The target was a Streptomyces protein of peptidase inhibitor family I36.

Target sequence: MRGHRLVQRLSATGAAVLATVAIGALSAPPAAAAPTDCQPGWFCLWDDSSYRGRFLGTPAQNVSNIGSHMNDLTTSYWNRTNQWITVYYDSGYRGCLFAIPPGGSDAAVDPHLNDRVTSFAVGQWC

Starting binder sequence: MTLEELLKLYEEAGYTVEIDKENGMITVISPYDPDDDVTVPSNEENISESAFEFLKQRLEKILAQ

Backbone model:
């Protein structure tokens, strides 16, 4: 990937590294979170509206704390699992906020619920 | 390939890998936009097959660009 002299000279990773942005009009920016990041069968959270920004995705499972990268940041979600997912205000499945049916999504969580999610669990618990 | 090898390849591509062992999360952070990160539940030794494949395919797309 070491093209011409003026090309990226981030030579430390140089050998196999940057797949060149070879097709100008079709060149994509570096991967960013998008709805296609949410895999079939996953429950997915984004920190920006419209399925953008920081992303967390997982098959159906209980998560007692979504961690510092996503805690209190969720602004959109997509439940691509076949199960209900309940989201909670606090870690450890405390403070039930709402439950999301299978296939449910929201590109812009209500402002009073926005940025409140800390844990989630499989099932309809509220 | 192992998860350790995959995460190392991300680091070689310039991404930052953060592992939250307390909460069981792996986060991969873009060098181009630090607020554009991807998190999956797991630690270095316990990741679902779909999460591993997601990270691997994402890296392959990054390297193909």
């Amino acid at each position: 990937m070491r093209g011409h002299r003026l090309v990226q000279r981030l030579s430390a990773t140089g050998a196999a590294v940057l797949a060149t942005v070879a097709i100008g009009a079709l060149s994509a920016p570096p991967a960013a979170a998008a709805p296609t990041d949410c895999q079939p069968g996953w429950f997915c959270l984004w920190d920006d509206s419209s399925y953008r920004g920081r992303f967390l995705g997982t098959p159906a499972q209980n998560v007692s704390n979504i961690g510092s990268h996503m805690n209190d940041l969720t602004t959109s979600y997509w439940n691509r699992t076949n199960q209900w997912i309940t989201v909670y205000y606090d870690s450890g499945y405390r403070g039930c906020l709402f439950a999301i049916p299978p296939g449910g999504s929201d590109a812009a969580v209500d402002p009073h619920l926005n940025d409140r999610v800390t844990s989630f669990a499989v099932g309809q618990w509220c | 390939m192992t998860l350790e090898e995959l995460l190392k390849l991300y680091e070689e591509a310039g991404y930052t890998v953060e592992i939250d062992k307390e909460n069981g999360m792996i986060t991969v952070i873009s060098p181009y936009d630090p607020d554009d990160d991807v998190t999956v539940p797991s630690n270095e030794e316990n990741i679902s097959e779909s999460a591993f494949e997601f990270l691997k395919q994402r890296l392959e797309k990054i390297l193909a660009q």

None of these binders was made or assayed, so every structure and every effect on binding described here is a prediction.

The first mutant, E12Q + F54P, was predicted to weaken binding relative to the starting design and was dropped. Binder position 12, in the first helix, had no stable target contact as either Glu or Gln. Phe54, in the second helix, had rested against target Asp37, Gln39, Trp42 and Phe55, whereas proline reached only Asp37, and the binder shifted. Proline offers little surface to aromatic neighbours and tends to disrupt helices, which made it the likelier cause, although the two mutations were not separated.

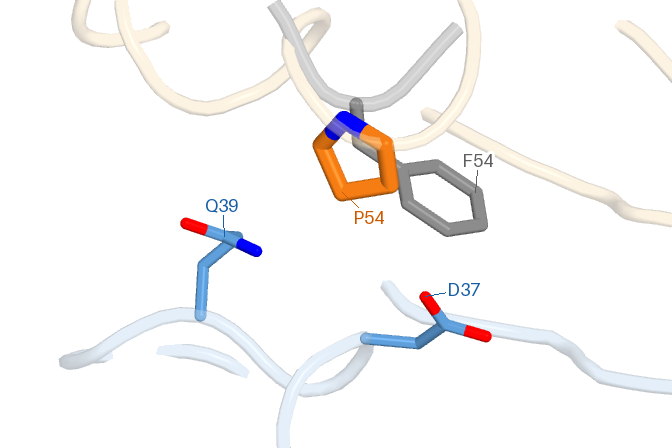
F54P near target Asp37 and Gln39, with the old binder laid onto the new pose, the old side chain in gray, the new one in orange and target residues in blue. Throughout, dashed lines are the polar contacts of just the one model drawn; the text goes by what most predictions agree on, which may be fewer bonds.

M25L was predicted to strengthen binding, and this mutant became the best design so far. On the binder's second strand, Met25 had touched target Leu56 and Ile66. Leucine kept only Ile66, but the binder moved and its Pro41 picked up target Val63. The shorter, less flexible hydrophobic side chain may have let the binder settle more favorably against this patch.

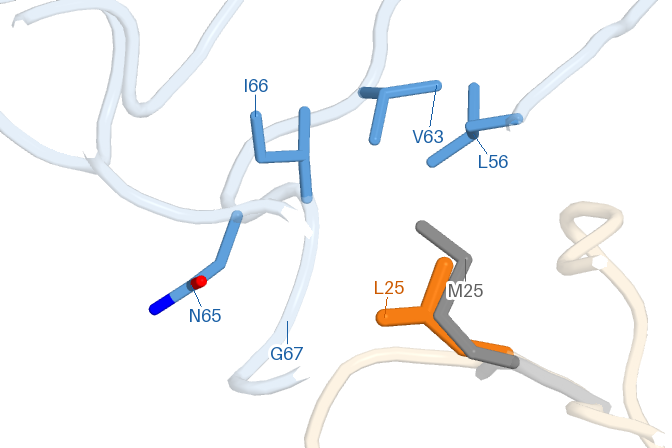
M25L among target Leu56, Val63, Asn65, Ile66 and Gly67.

On the Leu25 design, P41I + F54K weakened predicted binding sharply. Pro41, on the binder's third strand, had lain against target Thr58 and Val63, while isoleucine merely grazed Gly57. Binder Lys54 formed a salt bridge with target Asp37 and still met Trp42 and Phe55, but not Gln39. The binder shifted, and its own Asp37 lost hydrogen bonds to the target's Phe55 backbone and His69. Either mutation could have been responsible, and neither was kept.

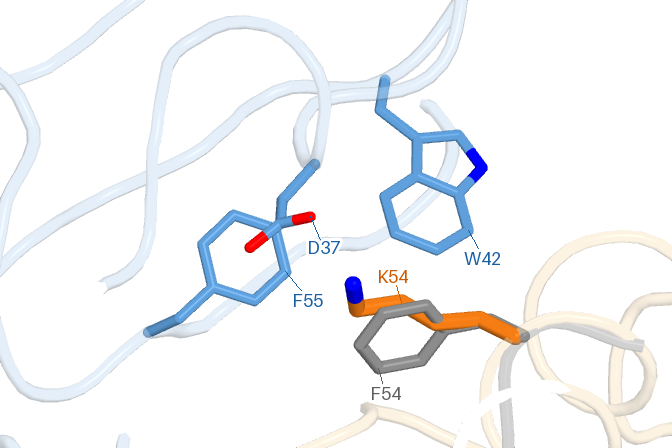
F54K with target Asp37, Trp42 and Phe55, the old binder overlaid on the new pose.

With P41V, predicted binding stayed about the same. Valine preserved proline's contacts with target Thr58 and Val63 and added Gln61, while binder Arg58 gained a salt bridge to target Asp37. A compact nonpolar side chain seemed an adequate substitute in this design, but the added contacts brought no clear benefit, so Pro41 stayed.

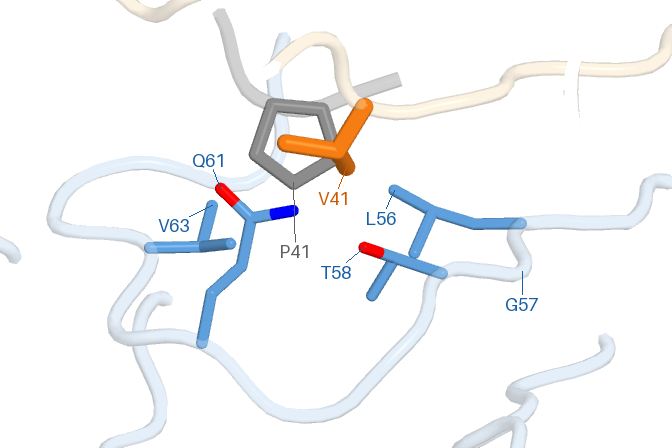
P41V beside target Leu56, Gly57, Thr58, Gln61 and Val63.

The triple mutant E44Q + E45D + A51E was predicted to strengthen binding, and all three mutations were carried forward. Binder loop positions 44 and 45 made no lasting contact with the target before or after. In the second helix, Ala51 had touched only target Trp42. Glutamate also reached Thr58 and Pro59 and hydrogen-bonded to Thr58, with a shift in pose. The longer reach was a plausible explanation, though an indirect contribution from the loop mutations could not be excluded.

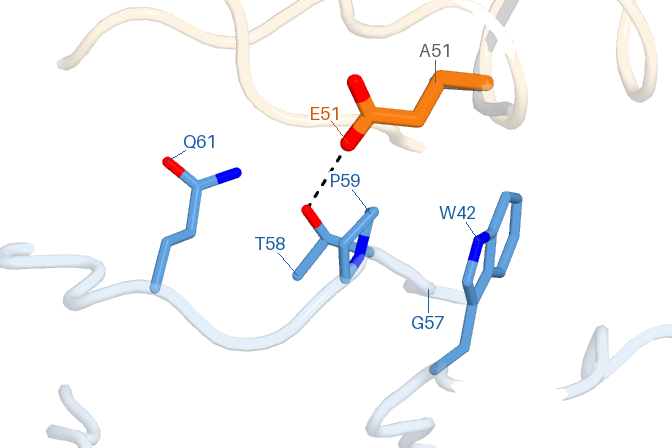
A51E with target Trp42, Thr58 and Pro59, the old binder overlaid on the new pose.

Adding P34I + E51L strengthened predicted binding again, giving a new best design so far. Binder loop residue Pro34 had only brushed target Arg54, whereas isoleucine packed against it and made a backbone hydrogen bond with target Gly3. Binder Leu51 gave up target Thr58 but kept Trp42 and Pro59, whose rings suit a nonpolar partner. As the pose adjusted, binder Asp35 gained a salt bridge to target Arg52 and a hydrogen bond to the Gly53 backbone, while binder Glu18 and Ser50 lost their hydrogen bonds to the target. The gain could not be assigned to either mutation alone.

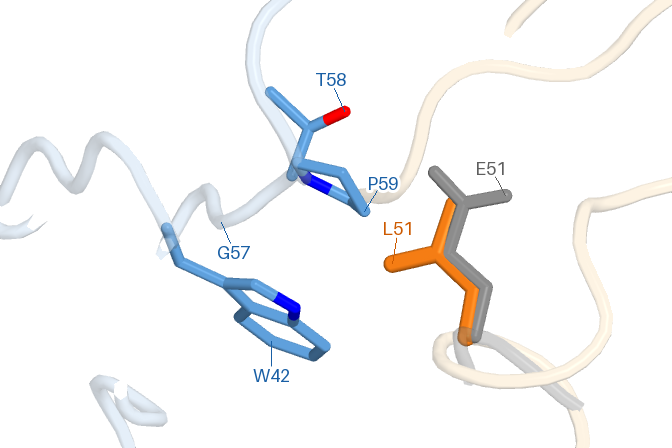
E51L with target Trp42, Gly57, Thr58 and Pro59, the old binder overlaid on the new pose.

I34V made little difference to predicted binding, and Ile34 was retained. The smaller valine still leaned on target Arg54 but lacked the backbone hydrogen bond to Gly3, which suggested that this bond contributed little.

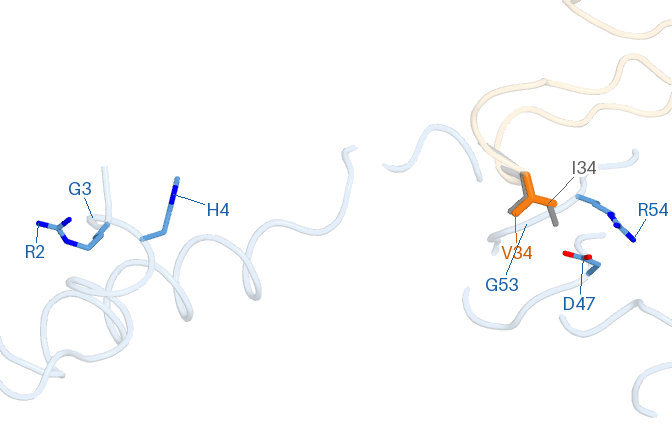
I34V near target Arg2, Gly3, His4 and Arg54.

Y32F + P41A + F54H was predicted to weaken binding greatly. Binder loop residue 32 only skimmed the target's N-terminal segment with either ring. Ala41 kept target Thr58 and made a backbone hydrogen bond to Gln61, but lost proline's packing against Gln61 and Val63. His54 held only target Trp42, leaving Asp37, Gln39 and Phe55. Reduced packing at both sites probably mattered, though this mutant could not apportion the loss.

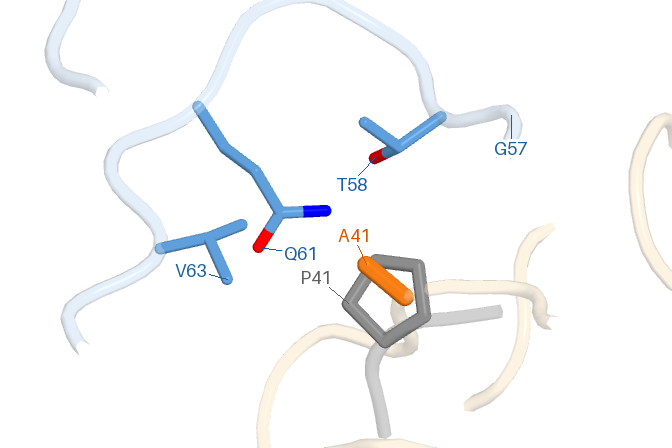
P41A beside target Gly57, Thr58, Gln61 and Val63.

For D37E + F54L, the prediction was also much weaker binding. The binder's loop residue Asp37 had formed salt bridges with target Arg2 and Arg54 and a hydrogen bond with His69. Of these, the longer glutamate kept only the Arg54 bridge. Binder Leu54 scarcely reached target Asp37 and lost the rest of the phenylalanine's site, and the binder took a different pose. Preserving charge and hydrophobicity was apparently not enough when both side chains changed shape.

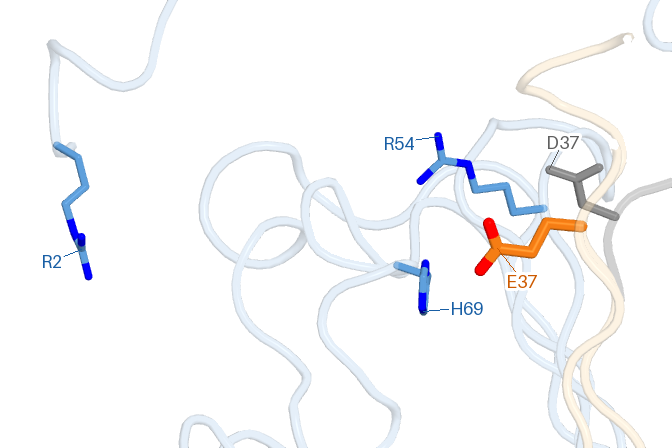
D37E with target Arg2, Arg54 and His69.

L25A alone was predicted to weaken binding severely. Alanine no longer reached target Ile66, and binder Asp37 lost its hold on target His69, although binder Glu18 regained a hydrogen bond there. Taken with the methionine and leucine results, this suggested that position 25 needed enough hydrophobic bulk to meet Ile66, with leucine fitting best of the three.

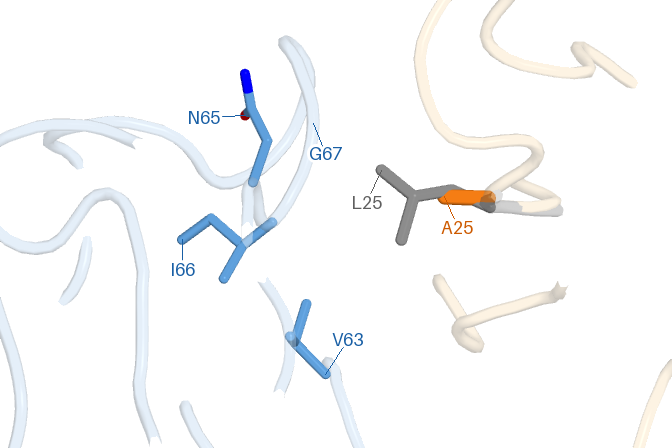
L25A among target Val63, Asn65, Ile66 and Gly67.

D37M left predicted binding essentially unchanged and was not adopted. Methionine gave up the salt bridges to target Arg2 and Arg54 and the hydrogen bond to His69, yet still lay against Arg54 and His69 and kept the backbone bond with Phe55. Binder Asp35 switched its salt bridge from target Arg52 to Arg54, coming close to the like-charged target Asp47. The charge at binder position 37 thus appeared dispensable, perhaps because packing persisted and a neighbouring acid compensated.

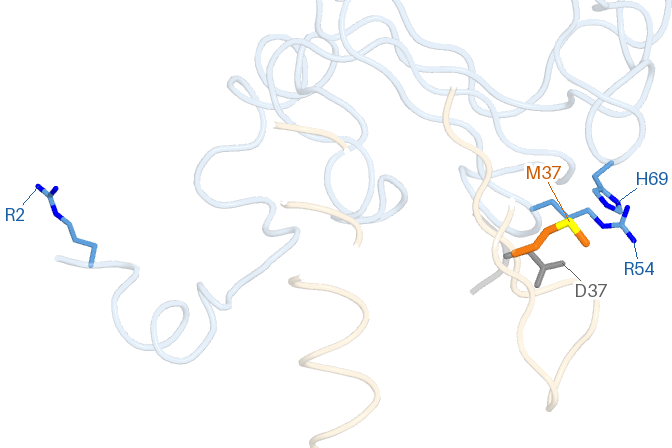
D37M with target Arg2, Arg54 and His69.

D36Y had no appreciable effect on predicted binding either. This binder loop residue exchanged a salt bridge with target Arg5 for ring packing against target Pro30. The two contacts may have been of similar value, or both unimportant. Asp36 remained.

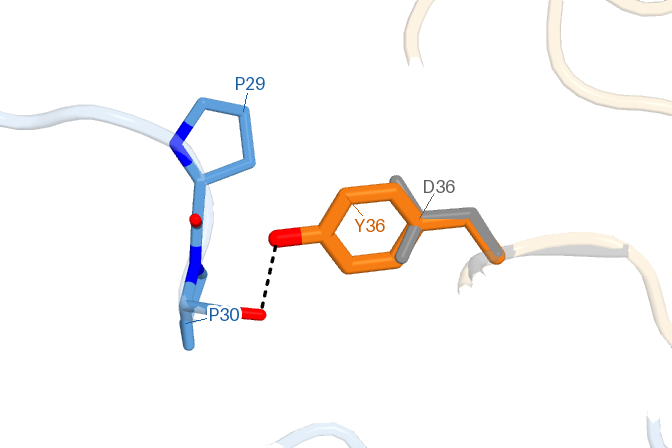
D36Y near target Pro29 and Pro30, the old binder overlaid on the new pose.

The N23L mutant was predicted to bind about as well as the best design so far, which stayed in place. Both side chains at this binder loop position rested on target Asn65, so the contact did not seem to require a polar amide.

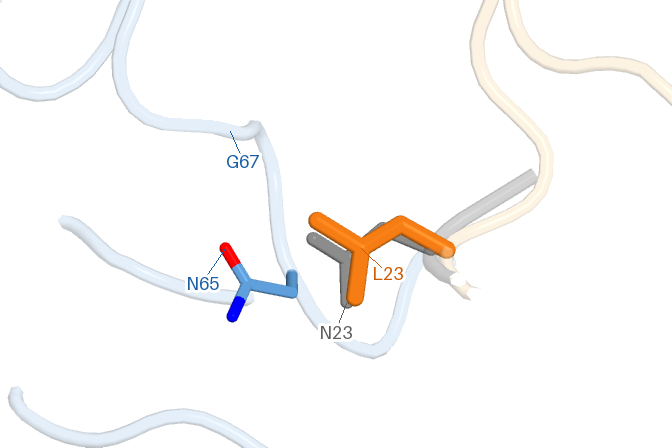
N23L beside target Asn65 and Gly67.

Combining D36Y + D37A was predicted to weaken binding. Tyr36 lay against target Gly53 in place of the Arg5 salt bridge. Ala37 kept the backbone bond to target Phe55 but lost the contacts with Arg2, Arg54 and His69. Nearby, binder Ile34 came off target Arg54, and binder Asp35 came off Arg52 and Gly53. Since D36Y and D37M had each been tolerated, the loss of side-chain packing at position 37 was the likely cause, although D37A was not examined by itself.

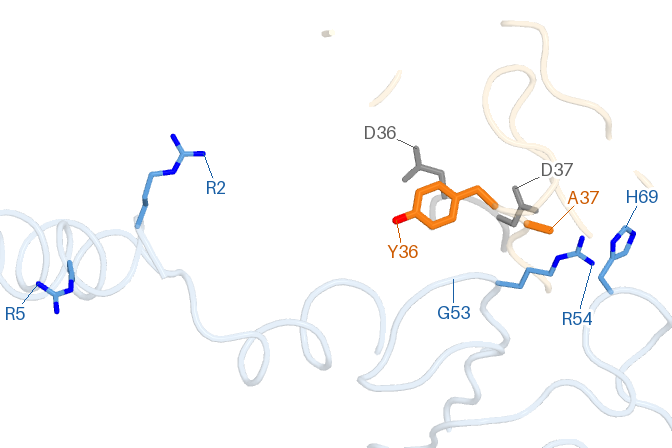
D36Y + D37A with target Arg2, Arg5, Gly53, Arg54 and His69.

P41V + S50W weakened predicted binding by a wide margin. Val41 retained target Thr58, Gln61 and Val63 and added a backbone hydrogen bond to Gln61. In the binder's second helix, Ser50 had been only at the fringe of target Trp42 and Pro59. Tryptophan packed against Trp42, but the pose shifted and binder Leu51 lost both Trp42 and Pro59. The large ring may have crowded out its neighbour, though the valine could also have been responsible.

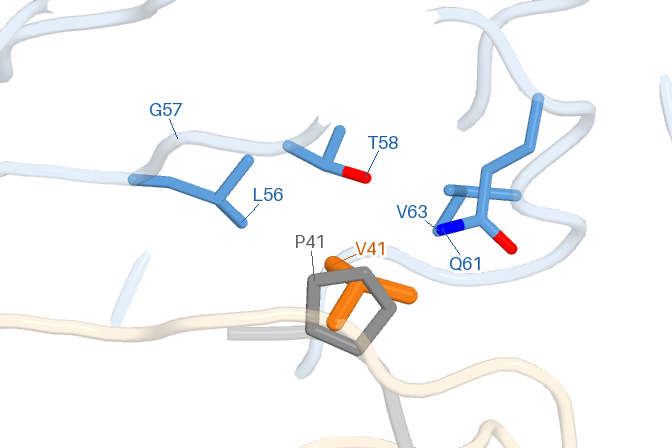
P41V with target Leu56, Gly57, Thr58, Gln61 and Val63.

On its own, P41A was predicted to weaken binding substantially. Alanine still touched target Thr58, and its backbone hydrogen-bonded to Thr58 and Gln61, but the packing against Gln61 and Val63 disappeared. The new hydrogen bonds apparently could not replace the proline ring's surface or its restraint on the backbone. This mutation might therefore have sufficed to explain the result for Y32F + P41A + F54H.

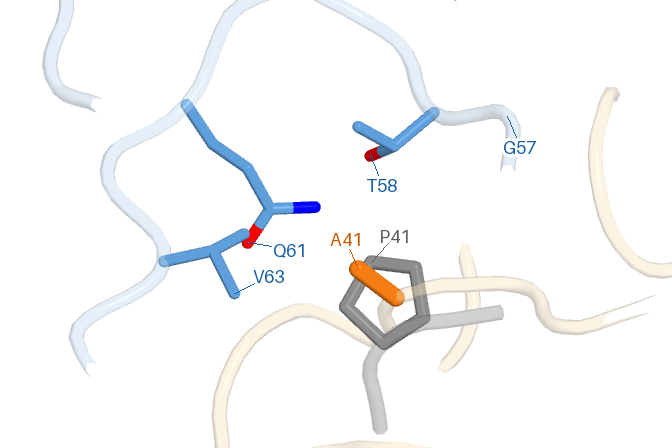
P41A with target Gly57, Thr58, Gln61 and Val63.

T39D + L51K was predicted to weaken binding drastically, and the binder could not be placed reliably, so its new contacts were unknown. Thr39, on the binder's third strand, had paired through its backbone with target Phe55 and Gly57 while touching Leu56. Binder Leu51 had covered target Trp42 and Pro59. Both mutations put charge at largely nonpolar contacts, and aspartate is also a poor strand former, so either could have undone the interface.

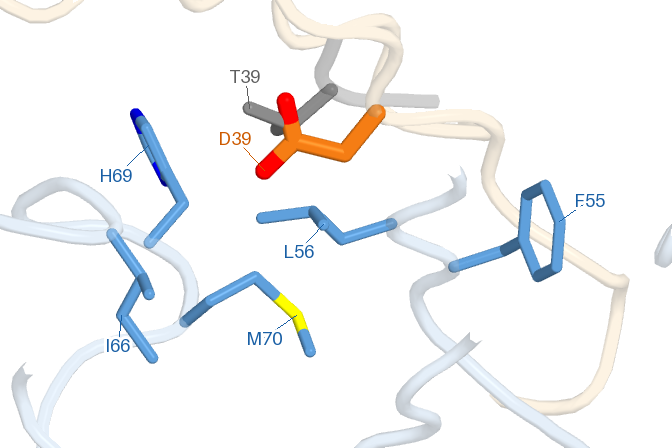
T39D near target Phe55, Leu56, Ile66, His69 and Met70.

With N23F + S30H + V40T, predicted binding was far weaker. Binder Phe23 met target Asn65 as asparagine had, and position 40, on the third strand, remained in only glancing contact with target Gly57. His30 lost the backbone hydrogen bond that this binder loop position had made to target Arg2. Binder Asp35 also lost its bridge to target Arg52, and binder Pro41 its packing against target Gln61. These scattered changes did not point to any one mutation.

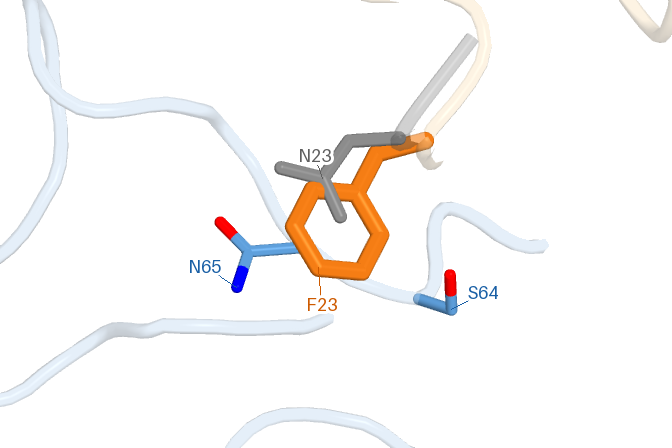
N23F beside target Ser64 and Asn65.

P41V, now made alone in the design carrying Ile34 and Leu51, was predicted to weaken binding markedly. Valine touched target Thr58, Gln61 and Val63 just as proline did, so the contacts did not explain the result. The same mutation had been neutral before positions 34, 44, 45 and 51 changed. The later pose may have depended more on proline's rigidity, and tolerance in one design evidently did not guarantee it in another.

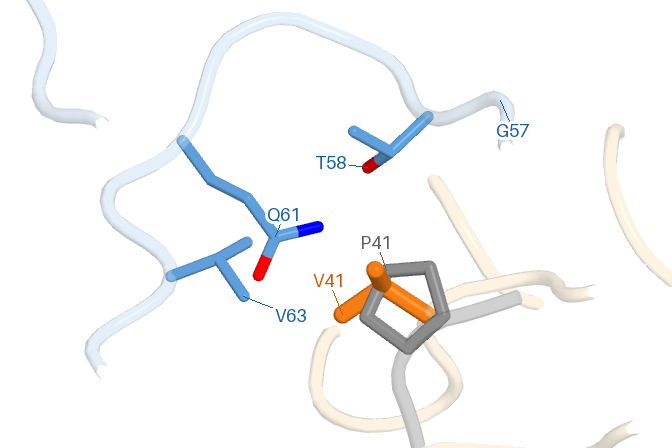
P41V near target Gly57, Thr58, Gln61 and Val63.

The best design overall was M25L + P34I + E44Q + E45D + A51L, written relative to the start. It was predicted to bind much more strongly than the starting binder, and its interface was modelled with confidence.

Final binder sequence: MTLEELLKLYEEAGYTVEIDKENGLITVISPYDIDDDVTVPSNQDNISESLFEFLKQRLEKILAQ

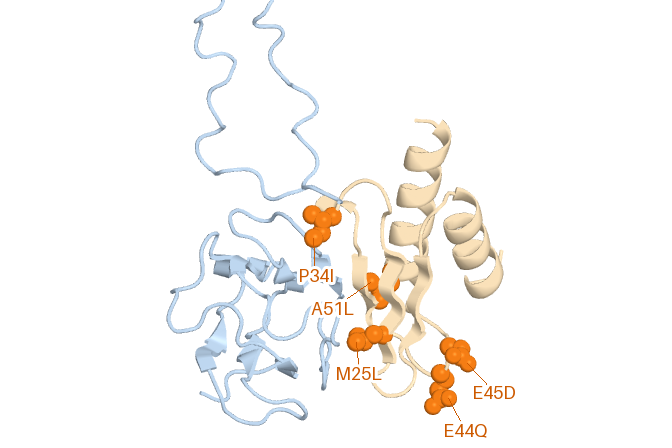
The final complex, with the target in pale blue, the binder in pale orange and the side chains that differ from the start as orange spheres.

The predictions favored a binder that paired its backbone, at positions 37 and 39, with the target strand at Phe55 and Gly57, and surrounded that pairing with well-fitted nonpolar side chains. These were Leu25 against target Ile66, Pro41 against target Thr58, Gln61 and Val63, Leu51 against target Trp42 and Pro59, and aromatic Phe54 against target Trp42 and Phe55. Single mutations supported the choices at 25 and 41. The case for Thr39, Leu51 and Phe54 rested on combined mutations, though every mutant that replaced Phe54 fared worse.

In the binder loop facing target Arg54 and His69, the predictions accepted isoleucine or valine at 34 and aspartate or methionine at 37, and individual salt bridges appeared replaceable. They disfavored alanine at 25 or 41 and, in the final design, even valine at 41. They also went against combinations that put alanine or glutamate at 37, a bulky ring at 50, or aspartate at 39 together with lysine at 51.